Mutating a nanobody against ribonuclease VapC

Target, ribonuclease VapC: MAIRFVLDSDVMIDLFAGQEPAGSVIPNLLEMELAGTTAVTAYELYSGASRASEREWLDAFLTTLTIFPLDTQSARRAGAIDLSLRRRGGPINPGDNLIAGICLTHDLALVTRNVSHFRRIADLKVVTPADLFGTG

Starting nanobody, numbered sequentially along the chain: QVQLVESGGGLVQPGGSLRLSCAASGFTIGFFDFYWVRQAPGKGPEWLSHMEISGDNKKYTDSVKGRFTISRDNAKNTLYLQMNSLKPDDTAVYYCVAKASLFSDTEYWGQGTQVTVSS

A model of the two together, with the target as the first chain:
Amino acid sequence: MAIRFVLDSDVMIDLFAGQEPAGSVIPNLLEMELAGTTAVTAYELYSGASRASEREWLDAFLTTLTIFPLDTQSARRAGAIDLSLRRRGGPINPGDNLIAGICLTHDLALVTRNVSHFRRIADLKVVTPADLFGTG
Amino acid sequence: QVQLVESGGGLVQPGGSLRLSCAASGFTIGFFDFYWVRQAPGKGPEWLSHMEISGDNKKYTDSVKGRFTISRDNAKNTLYLQMNSLKPDDTAVYYCVAKASLFSDTEYWGQGTQVTVSS
Repeated sequence: MAIRFVLDSDVMIDLFAGQEPAGSVIPNLLEMELAGTTAVTAYELYSGASRASEREWLDAFLTTLTIFPLDTQSARRAGAIDLSLRRRGGPINPGDNLIAGICLTHDLALVTRNVSHFRRIADLKVVTPADLFGTG
Repeated sequence: QVQLVESGGGLVQPGGSLRLSCAASGFTIGFFDFYWVRQAPGKGPEWLSHMEISGDNKKYTDSVKGRFTISRDNAKNTLYLQMNSLKPDDTAVYYCVAKASLFSDTEYWGQGTQVTVSS
């Protein structure tokens, strides 16, 4: 199993709503067992699931995914990211730092539409679903 | 692209039955609630029934409660509306609607299927 990509919440929301290109790209990544997500991302999705039916759906869907935990190693890396960004005058929200820390710990690319925030993090590979669309 | 295609409409006598189908396609993973909506000539849309993503929570407007049943075949990705004891007042174009859930306002509509209840 060679996970290469971490899915951010925005692209998963697009997938769930049938929006392209996420709707075509992401199922292919999942079918090829190339994509997972993070526990931080799962938290973000559950925070929008106000109905029991939504939580149950997410339970079933997320059970099928590799979910990278926020462990001590990832947290240490995320803290270093936060410190570096603050020294350069531009912190990003804590959730994004944590996701980036997890991605860097496992040498994974982040799939997101929110490239402006994540591109400020050194060594983090960031792609959009559009970047992956049509990749053969 | 998400597509909804209704079928099963037609002419039926009062007291008769029809089953409408809505074939959903263009997605592999989707998080939608489903609705049946009808629009009679000269009237606004009437949201008849609602099925949440799980299929367990079904709601109906009073005008059809007890006569119409919404159901779903997940394997076929198809929604149904069983319409019994049809009345002339049920004459309308019937639409299948998928509304995205979870942080999204996206909705998709089919083209509609005509149901006419007449002698």

All structures and outcomes here were computed rather than measured, and may not reflect real binding.

Trial 1. F31K was a probable impairment, and a large one. In CDR1, F31 had packed against the target's F16, E54 and W57, with a hydrogen bond between its backbone and that of F16. With lysine, the complex could not be modelled reliably. A charge was presumably unwelcome beside the two aromatic rings, and the mutation was dropped.

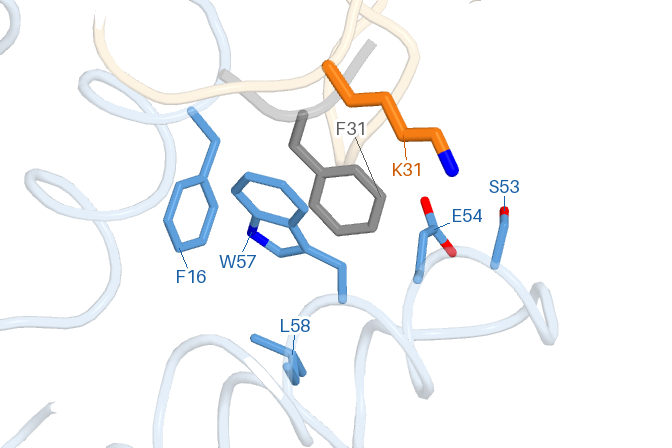
F31K near the target's F16, E54 and W57, with the old side chain gray, the new one orange and target residues blue. Each close-up shows one of several predicted models, with close polar atoms joined by dashes; the discussion ignores those that don't recur across predictions.

Trial 2. Binding was evaluated for T106I, which was predicted neither to help nor to hurt. This CDR3 position exchanged a hydrogen bond to the target's Q19 for packing against the same residue, while other contacts were both gained and lost. The bond appeared dispensable, but the working design kept threonine.

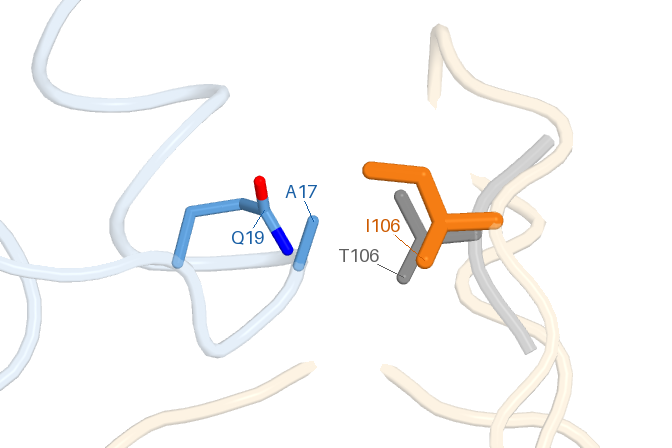
T106I beside the target's A17 and Q19.

Trial 3. Introducing S101E+L102D gave much looser predicted binding, with no dependable pose. In CDR3, S101 had hydrogen-bonded to the target's R51 and E54, while L102 lay against F16, G48, A49 and L58. One new carboxylate may have repelled E54, or the other may have suited the nonpolar patch poorly. Neither was kept.

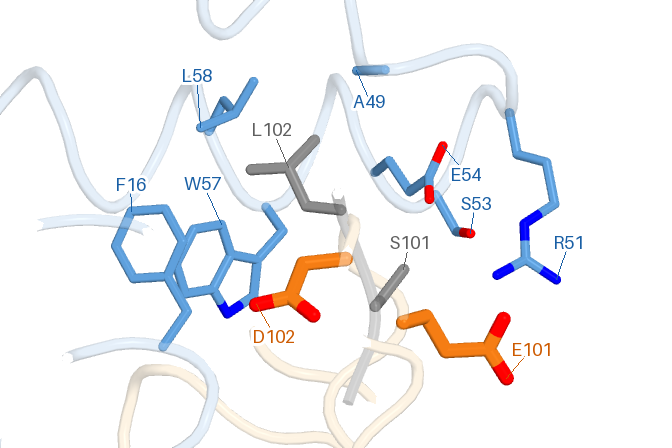
S101E+L102D among the target's F16, A49, R51, E54 and L58.

Trial 4. With F31D+Y108K, the target was expected to be held far more weakly, and the pair was discarded. The nanobody's placement became uncertain. Aspartate removed the ring that had met the target's F16 and W57, and lysine replaced a CDR3 tyrosine that had hydrogen-bonded to the backbone of A17. The result fitted a dislike of charge at position 31, although Y108K could have contributed.

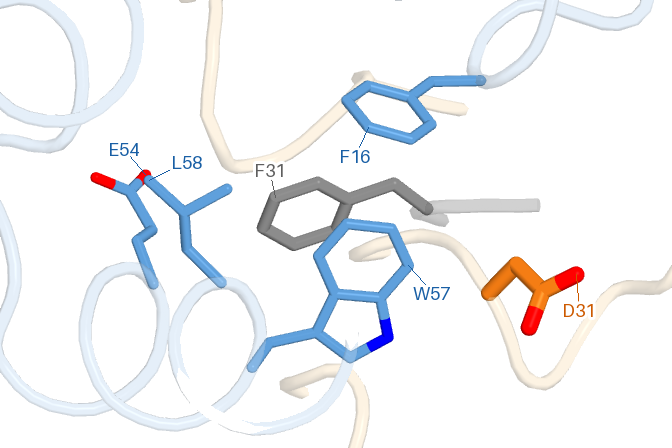
F31D near the target's F16, E54, W57 and L58.

Trial 5. Relative to the working design, F31Y+F32A seemed strongly to disfavor the modelled complex. Y31 packed against the target's L15, F16 and W57 but lacked the backbone bond to F16, and A32 gave up the contact with A17. Nearby, the binder's T28 and I29 lost packing, despite gains elsewhere. Either the added hydroxyl or the missing ring might have unsettled CDR1, and both mutations were left behind.

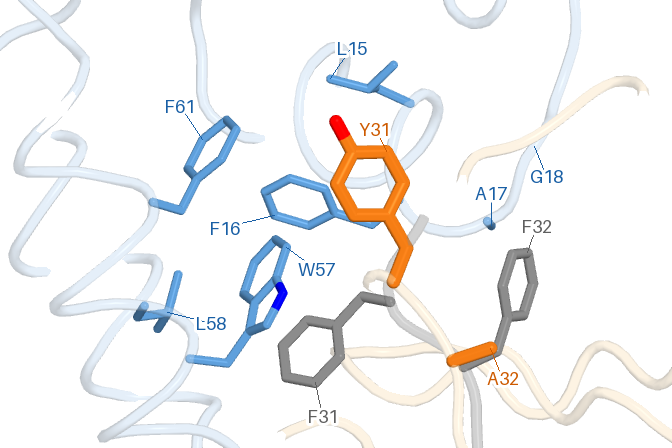
F31Y+F32A beside the target's L15, F16, A17 and W57.

Trial 6. F31I was a probable improvement and entered the working design. Isoleucine preserved the backbone bond to the target's F16 and the packing against F16 and W57, so an aromatic ring was evidently unnecessary. It no longer reached E54, which the binder's I53 now touched, and T28 left the target's P27. A smaller aliphatic side chain may have fitted more comfortably, though the contacts alone did not explain the gain.

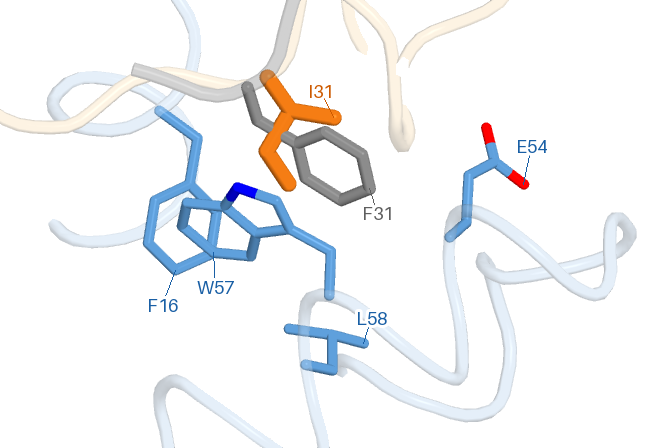
F31I against the target's F16, E54, W57 and L58.

Trial 7. Evaluation of F103W indicated that it neither helped nor hurt predicted binding. The larger CDR3 ring retained the target's I13 and G48, reached S47 and hydrogen-bonded to the backbone of E44. Meanwhile, the binder's S101 lost its bond to R51, perhaps offsetting those gains. Phenylalanine stayed.

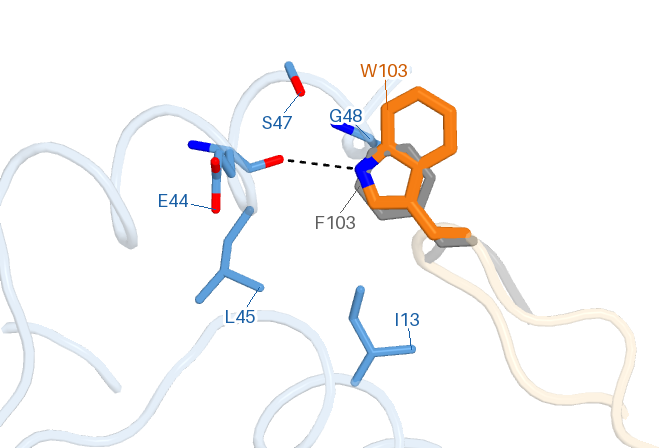
F103W near the target's I13, E44, S47 and G48.

Trial 8. Introducing I53L+T106P loosened predicted binding, and neither was retained. In CDR2, I53 had packed against the target's S53, E54 and W57, whereas leucine met only E54. Proline touched A17 but lost the bond to Q19. Since T106I had lost that bond harmlessly, the missing W57 contact or proline's constraint on the backbone seemed a likelier cause.

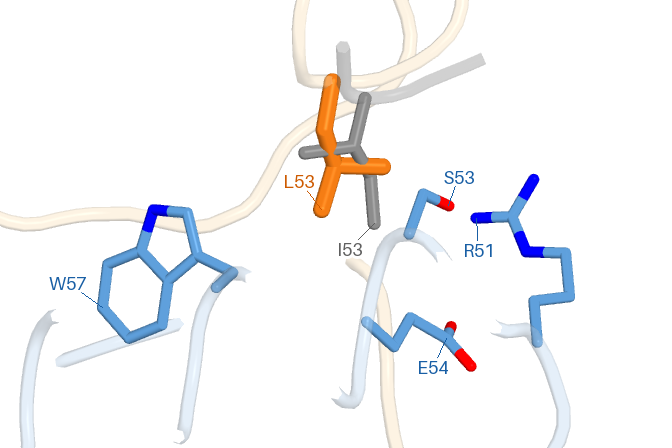
I53L beside the target's R51, S53, E54 and W57.

Trial 9. With E52I, the target was expected to be held much more weakly. This CDR2 glutamate had formed a salt bridge with the target's R51 and a hydrogen bond with S53. Isoleucine could supply neither, and no trustworthy complex emerged. The single change suggested that these polar contacts helped anchor the nanobody, and E52 remained.

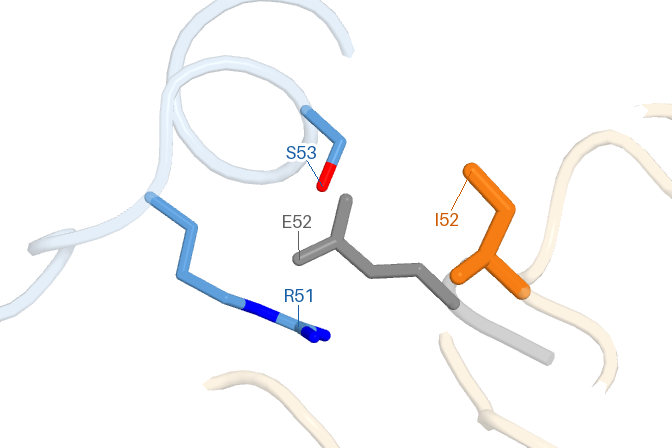
E52I next to the target's R51 and S53.

Trial 10. Compared with the working design, I31V+S101Y appeared to disfavor the computed complex and was set aside. Valine kept isoleucine's contacts with the target's F16 and W57. Tyrosine, however, only grazed R51 and E54, to which serine had hydrogen-bonded, and the neighboring L102 lost the target's G48. The bulky ring was the more obvious suspect, although valine's smaller size could also have mattered.

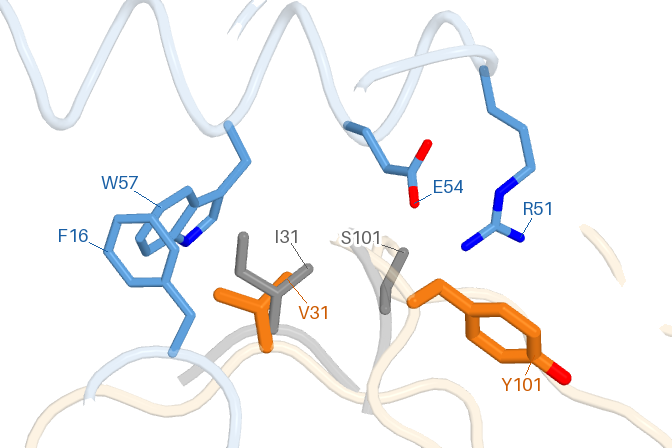
I31V+S101Y near the target's F16, R51, E54 and W57.

Trial 11. D33Q+L102I was a probable impairment of large size, yielding no reliable structure of the complex. In CDR1, D33 had made another salt bridge to the target's R51, which neutral glutamine could not reproduce. Isoleucine stayed hydrophobic but moved the branch point of a side chain fitted against the target's F16, G48, A49 and L58. Charge or shape could have been responsible, and both mutations were dropped.

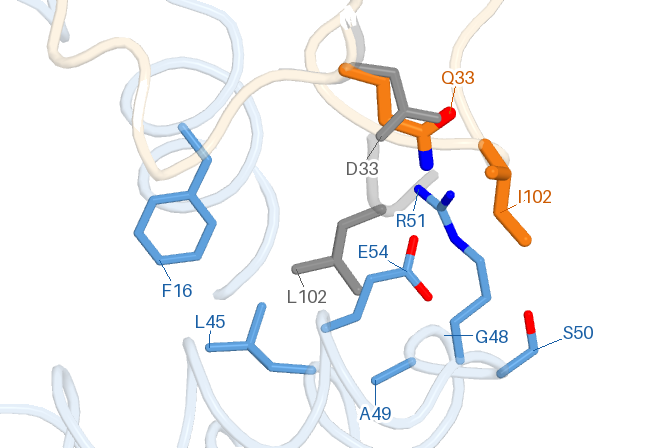
D33Q+L102I, laid onto the earlier design's pose, near the target's F16, G48, A49 and R51.

Trial 12. Binding was evaluated for G30I+F103H, which was predicted to hurt it and was not adopted. In CDR1, I30 packed on the target's F16, which glycine had only brushed. H103 kept I13 and G48 and added hydrogen bonds to the backbones of E44 and G48, but the binder's S101 lost R51 and L102 lost G48. A stiffer CDR1 or a more polar ring at 103 may have outweighed the new contacts.

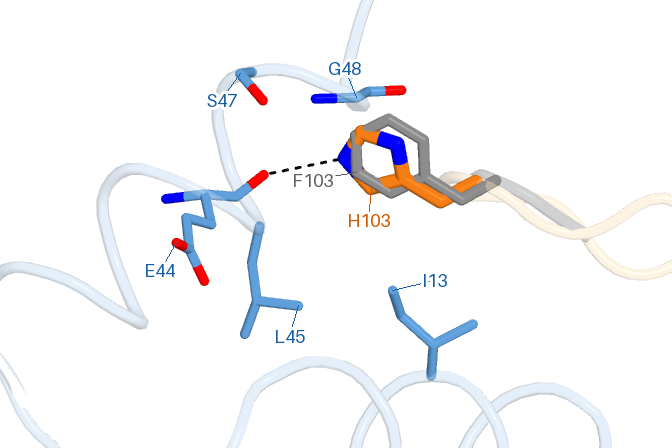
F103H beside the target's I13, E44, S47 and G48.

Trial 13. Introducing D33A+Y108Q produced far looser predicted binding and left the pose in doubt. Alanine removed the salt bridge to the target's R51, and glutamine replaced a tyrosine then hydrogen-bonded to the backbones of A17 and G18. Each position had figured in an earlier setback, so the cost could not be assigned to one. The working design was unchanged.

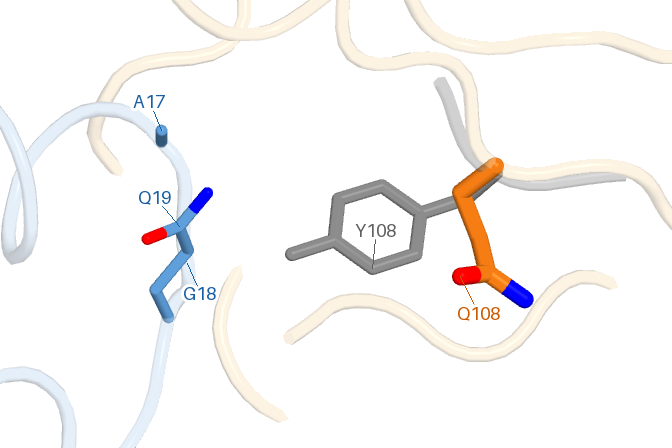
Y108Q, laid onto the earlier design's pose, beside the target's A17, G18 and Q19.

Trial 14. With D33S+E52R, the expected hold on the target was far weaker, and no binding arrangement was convincing. Both acidic partners of the target's R51 were gone, and the new arginine would probably have repelled it. The two acids were retained.

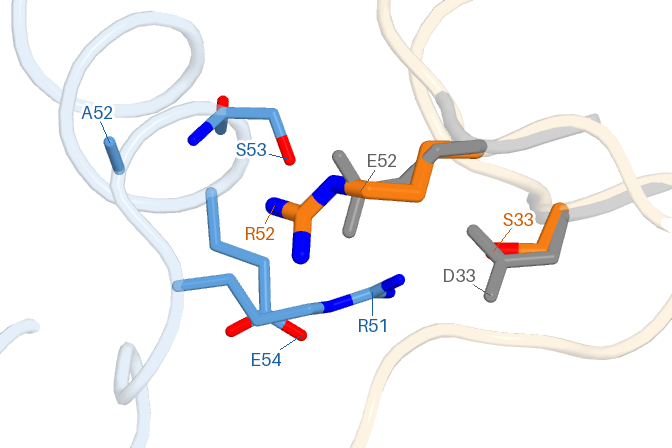
D33S+E52R, laid onto the earlier design's pose, near the target's R51, S53 and E54.

Trial 15. Relative to the working design, I31M+T106N seemed to favor the predicted complex, and both were adopted. Methionine kept the backbone bond to the target's F16 and the packing on F16 and W57, while extending to E54 and L58. Asparagine preserved the bond to Q19, packed against A17 and hydrogen-bonded to its backbone. The binder's G30 also gained a backbone hydrogen bond to W57. A longer, flexible nonpolar chain and an amide plausibly suited their sites, but their contributions were not separated.

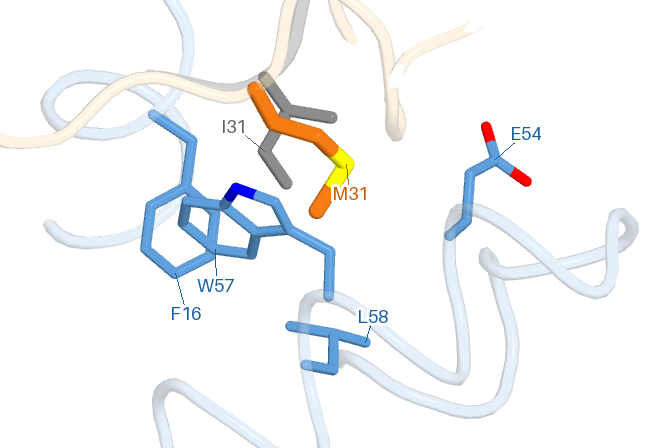
I31M against the target's F16, E54, W57 and L58.

The best design overall differed from the start by F31M+T106N and had a confidently modelled interface: QVQLVESGGGLVQPGGSLRLSCAASGFTIGMFDFYWVRQAPGKGPEWLSHMEISGDNKKYTDSVKGRFTISRDNAKNTLYLQMNSLKPDDTAVYYCVAKASLFSDNEYWGQGTQVTVSS

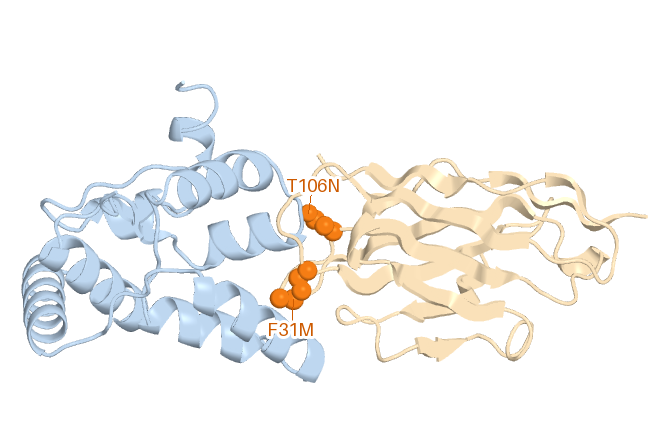
The final complex, with the target pale blue, the nanobody pale orange and the side chains that differ from the start as orange spheres.

The predictions favored a binder that covered the target's hydrophobic surface around F16, W57 and L58 with I29, L102 and an aliphatic residue at 31, ideally methionine or isoleucine. They also favored acids at 33 and 52 facing the target's R51, with a small hydrogen-bonding serine at 101. The evidence was most direct at 31 and 52, the only ones of these mutated alone.

Around that core, the favored designs kept G30, F32 and I53, and placed Y108 against the backbone of the target's A17 and G18. Position 103 accepted phenylalanine or tryptophan beside the target's I13 and G48. Position 106 tolerated threonine or isoleucine and carried asparagine in the best design. The changes to avoid, by these predictions, were charge at 31 or 102, bulk at 101, and loss of either acid facing R51.